Student: The target is the Phospholipase C/D domain-containing protein from Terrisporobacter.

Target sequence: MPGTYAHYAFGKKVLEQVDDEVSKIISKNIDLFFIGLHGPDIFFYYKPILYHNPTNKLGHSIHYEKANIFFEKSINIIKKSNDKEKSLAYAFGFLCHFMLDSECHPYINKTTKYENLSHTEIESEFDKLLINKEGKNPFSVDLTTHINADSTLAEVISPFFDTDTSKITRALKSMKFYNSIFNTPNKISRFIIFSGLKISALYNKLHGIFFNLDENPRCKNICLNIENLYDCSINKAANILEDFYTSIKNNSPLPQRLNRNFE

Starting nanobody, numbered sequentially: QVQLVESGGGVVQPGRSLRLSCAASGFTLGEHRMGWYRQAPGKQRELVASINGTRGKTNYADSVKGRFTISRDNSKNTMYLQMNSLKPEDTAVYYCAKTLLTDPELNEYWGQGTQVTVSS

Tutor: All structures and binding outcomes here are computed, with no experiment behind them.

Student: Is binding lower or higher after replacing E with D at binder position 105?

Tutor: Neither; predicted binding is essentially the same. This CDR3 position makes no lasting contact with the target, whichever acidic side chain it carries. The parent sequence, meaning the best design so far, keeps E105.

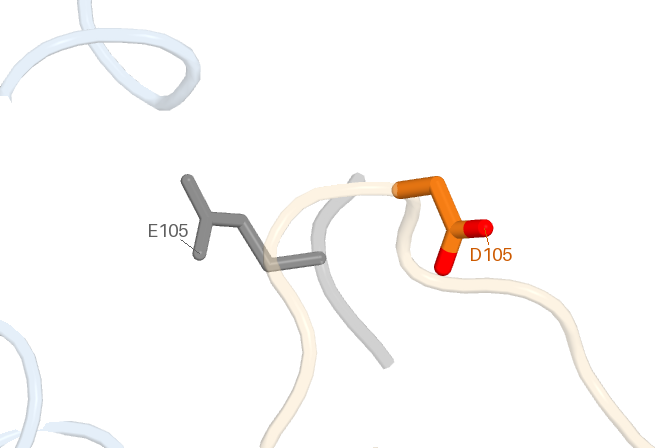
E to D at position 105, with the old side chain gray and the new one orange; target residues, otherwise blue, are too distant to be drawn. These views use one predicted model apiece and draw its polar contacts as dashes; some don't hold up in repeat predictions, and the text doesn't count them.

Student: Would the mutant with P to V at position 104 be preferred over the parent sequence?

Tutor: No; neither is predicted to bind better. Neither proline nor valine engages the target steadily from this CDR3 position. Binder L101 gains a contact with target S23, without evident benefit, so P104 stays.

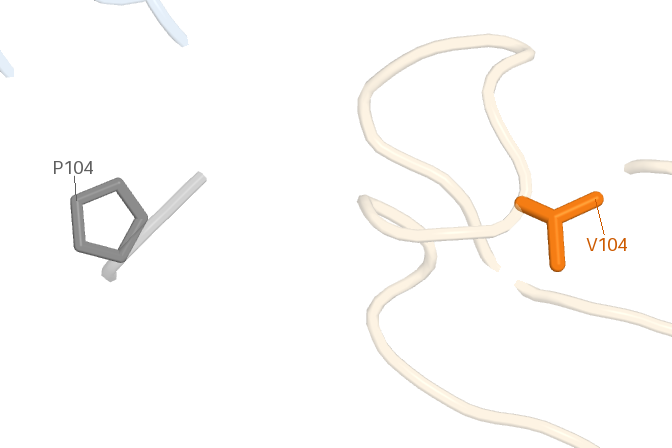
P to V at position 104, with no target residue near enough to show.

Student: Can I order N to T at position 52 without worrying about losing binding?

Tutor: Yes, binding is expected to improve. In CDR2, N52 hydrogen bonds to the backbone of target Q17 and V18 and rests against Q17. Threonine keeps only the packing on Q17, so the contacts don't explain the gain. Its branched side chain may help shape the loop. T52 enters the parent sequence.

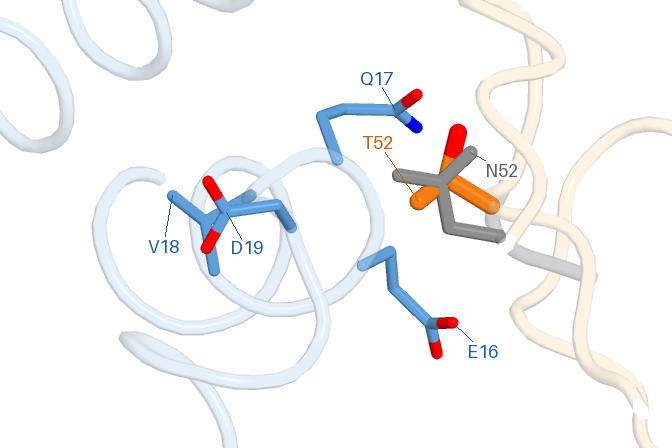
N to T at position 52, beside target E16, Q17, V18 and D19.

Student: Is binding lower or higher after L to V at position 100?

Tutor: It is about the same in the prediction. In CDR3, L100 only grazes target E16, while valine sits against target L15. A smaller hydrophobic side chain seems adequate but brings no advantage, and L100 stays.

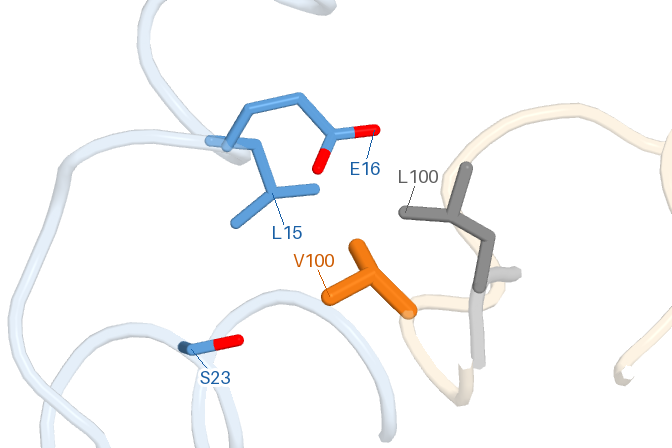
L to V at position 100, near target L15, E16 and S23.

Student: Would T to Y at position 52 be preferred for engaging the target?

Tutor: No, the parent sequence is predicted to bind far better. T52 lies against target Q17, whereas the tyrosine mutant cannot be placed reliably on the target. A site that accepts asparagine and threonine probably lacks room for an aromatic ring.

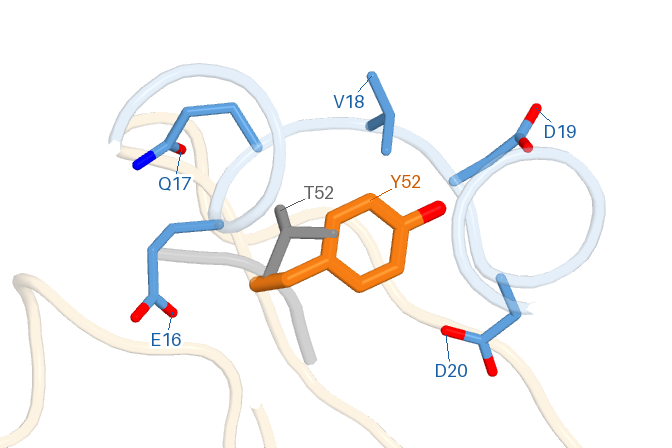
T to Y at position 52, overlaid on the earlier pose beside target residues E16 through D20.

Student: Can I order G to K at position 53 without risking binding?

Tutor: No, predicted binding drops sharply. G53 in CDR2 forms a backbone-to-backbone hydrogen bond with target E16, and with lysine no dependable binding arrangement emerges. Glycine may allow a close approach or a loop shape that a long side chain disturbs, so it stays.

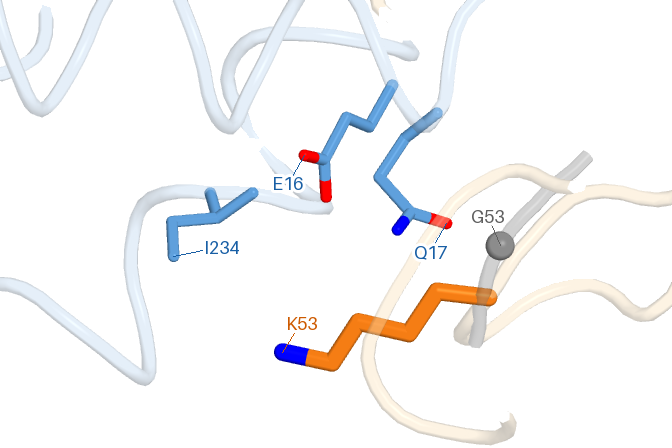
G to K at position 53, with target E16, Q17 and I234.

Student: Does binding go down or up after R to H at position 55?

Tutor: Far down, by prediction. R55 in CDR2 hydrogen bonds with target Q17 and N239, lies along Q17, N235 and A238, and forms a salt bridge with E242. The histidine mutant has no trustworthy placement. Shorter and mostly uncharged, histidine presumably cannot span those partners, and the parent sequence is unchanged.

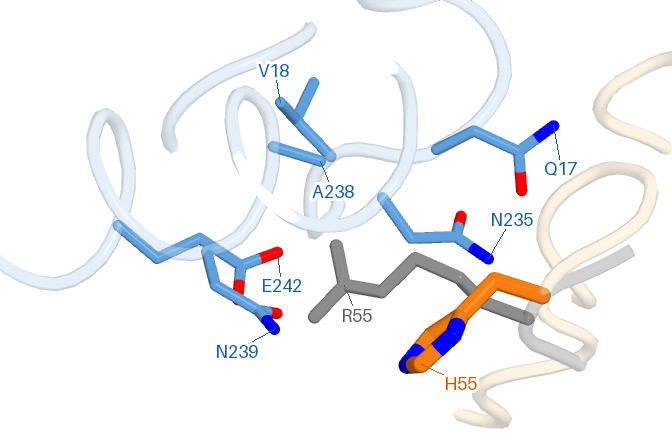
R to H at position 55, among target Q17, N235, A238, N239 and E242.

Student: Would the mutant with L to F at position 106 be preferred over the parent sequence?

Tutor: Yes, it is predicted to bind better. L106 in CDR3 has no persistent target contact, but phenylalanine reaches target S27 and I30, and its broad ring plausibly covers that helical surface well. Contacts also appear elsewhere: binder R33 leans on target E16, binder T54 hydrogen bonds to target N235, and binder L100 meets target K12. F106 is carried forward.

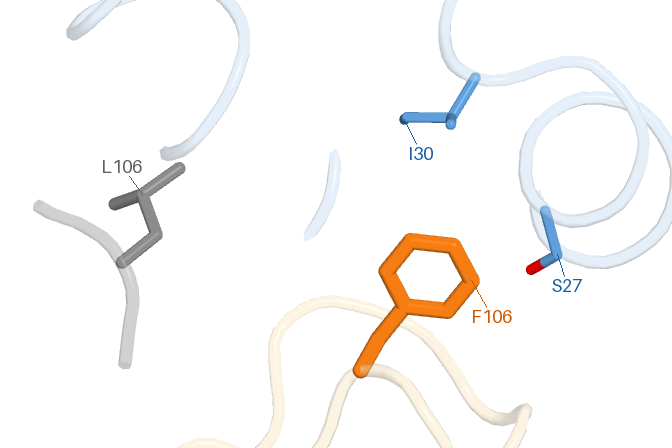
L to F at position 106, next to target S27 and I30.

Student: Can I order L to G at position 100 without worrying about binding?

Tutor: No, binding is expected to drop. L100 now nestles against target K12 and L15, and glycine holds neither contact. Binder L101 and T102 also lose contacts with target S23, as does binder F106 with target S27, although binder K57 picks up target D19. Since valine is tolerated in the earlier mutant, some hydrophobic bulk here probably helps seat CDR3. L100 stays.

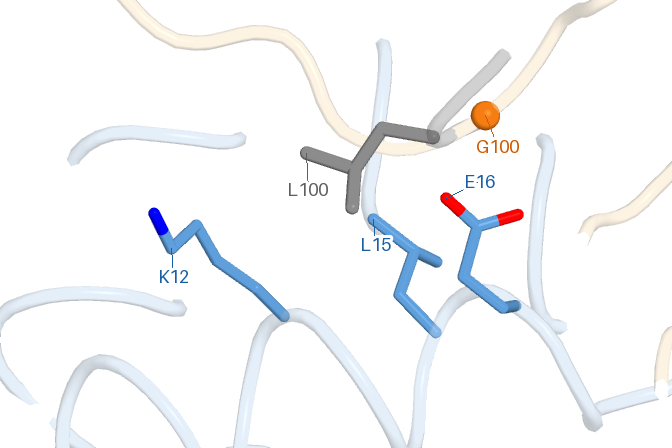
L to G at position 100, with target K12, L15 and E16.

Student: Is binding lower or higher after N to V at position 107?

Tutor: Much higher, according to the prediction. Neither residue at this CDR3 position touches the target consistently, so direct contacts offer no explanation. Valine might favor a useful loop conformation next to binder F106, but that is conjecture. V107 joins the parent sequence.

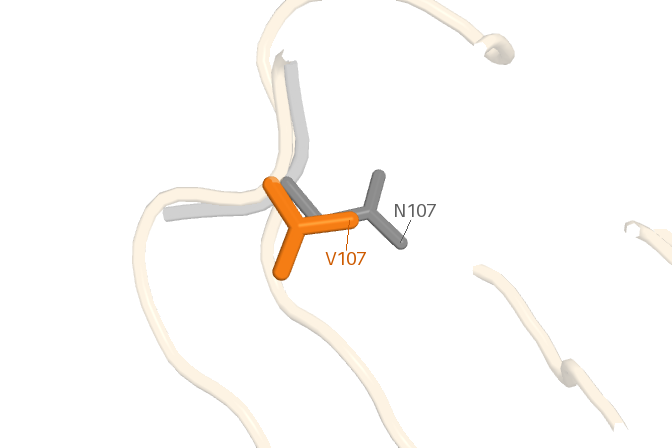
N to V at position 107, with no target residue close enough to draw.

Student: Would R to F at position 55 be preferred for engaging the target?

Tutor: No, modelled binding is far better for the parent sequence. How this mutant would sit on the target is uncertain. Phenylalanine offers bulk but cannot reproduce arginine's hydrogen bond to target N239 or salt bridge with target E242, suggesting that bulk alone is insufficient.

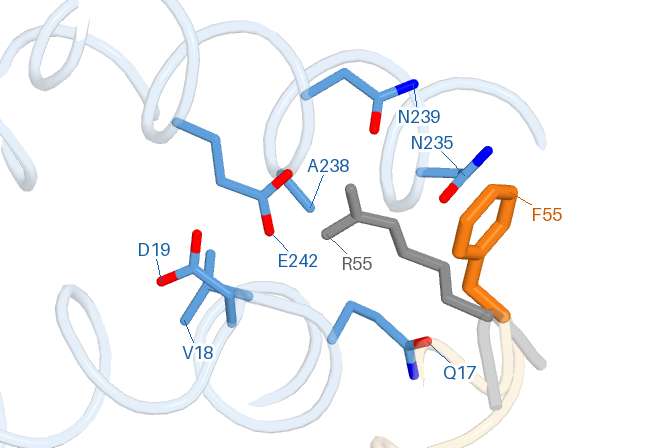
R to F at position 55, near target Q17, N235, A238, N239 and E242.

Student: Can I order R to T at position 55 and expect to keep binding?

Tutor: No, a large loss is predicted, again without a credible bound arrangement. Threonine can hydrogen bond, but it is neutral and probably too short to bridge from target Q17 to N239 and E242 as arginine does. Binder R55 stays.

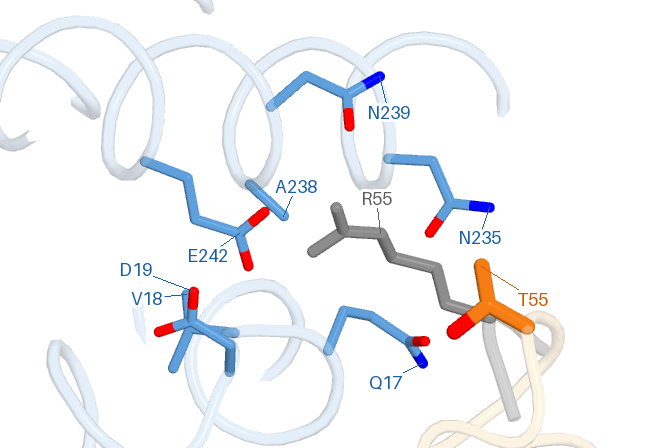
R to T at position 55, overlaid on the earlier pose with target Q17, N235, N239 and E242.

Student: Is binding lower or higher after G to Q at position 53?

Tutor: Much lower in the prediction. Glutamine keeps the backbone hydrogen bond with target E16, adds packing against E16 and Q17, and hydrogen bonds to Q17. However, binder T54 loses its bond to target N235, and binder R55 loses contact with target A238. Together with the lysine result, this suggests that a long side chain here unsettles CDR2, even when it makes contacts of its own. G53 stays.

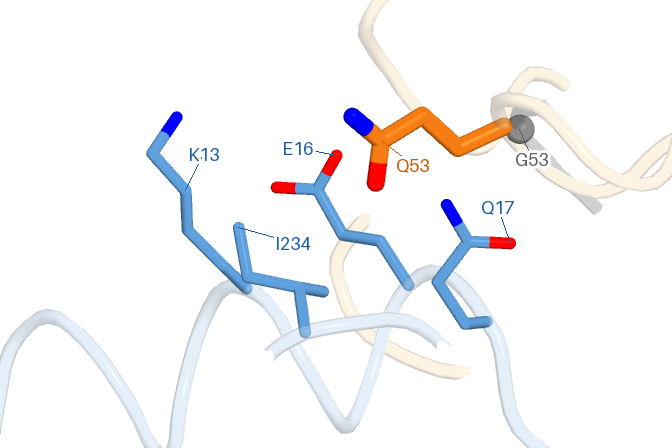
G to Q at position 53, beside target K13, E16, Q17 and I234.

Student: Would the mutant with T to Q at position 102 be preferred over the parent sequence?

Tutor: No; neither has a predicted edge. T102 in CDR3 just brushes target D20 and S23. The longer glutamine hydrogen bonds to D20, and binder D103 gains a hydrogen bond to target S27. These bonds may merely replace ones made with water, and the replacement is not kept.

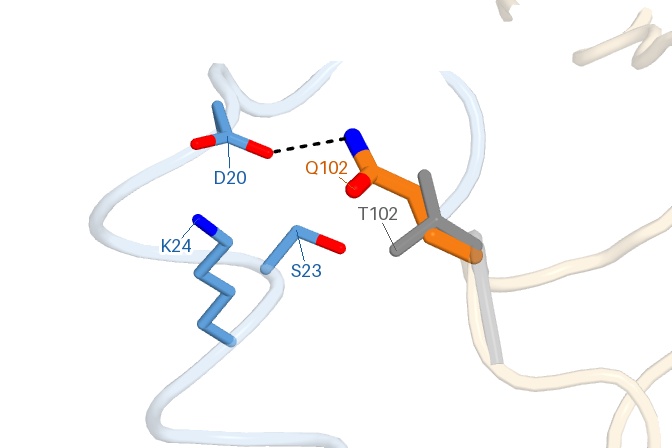
T to Q at position 102, with target D20, S23 and K24.

Student: Which design is best overall?

Tutor: The one combining N to T at position 52, L to F at position 106 and N to V at position 107. It is predicted to bind far better than the start, with a confidently modelled interface.

Its sequence is: QVQLVESGGGVVQPGRSLRLSCAASGFTLGEHRMGWYRQAPGKQRELVASITGTRGKTNYADSVKGRFTISRDNSKNTMYLQMNSLKPEDTAVYYCAKTLLTDPEFVEYWGQGTQVTVSS

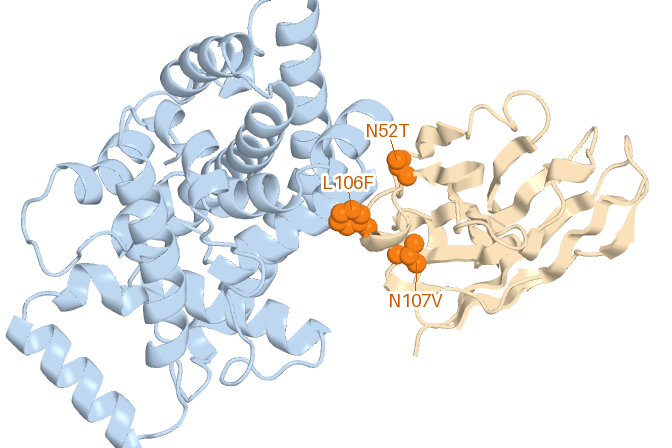
The final complex, with the target pale blue, the binder pale orange and side chains that differ from the start as orange spheres.

Student: What does this target want from a binder?

Tutor: The predictions favor a close polar fit around target L15 to D20. Binder H32 and R33 engage target E16, R33 also bonds to the backbone of target L15 and V18, and binder N59 bonds to target D20, though no mutant tests these positions. In CDR2, the preference is for compact threonine at 52, glycine at 53, and arginine at 55, whose length and charge link target Q17 to the helix bearing N239 and E242.

In CDR3, the predictions favor hydrophobic side chains: leucine at 100 against target K12 and L15, phenylalanine at 106 against target S27 and I30, and valine at 107, which seems to act indirectly. The replacements at binder positions 102, 104 and 105 make little difference. To preserve predicted binding, avoid a bulky ring at 52, long side chains at 53, giving up arginine at 55, and removing the side chain at 100.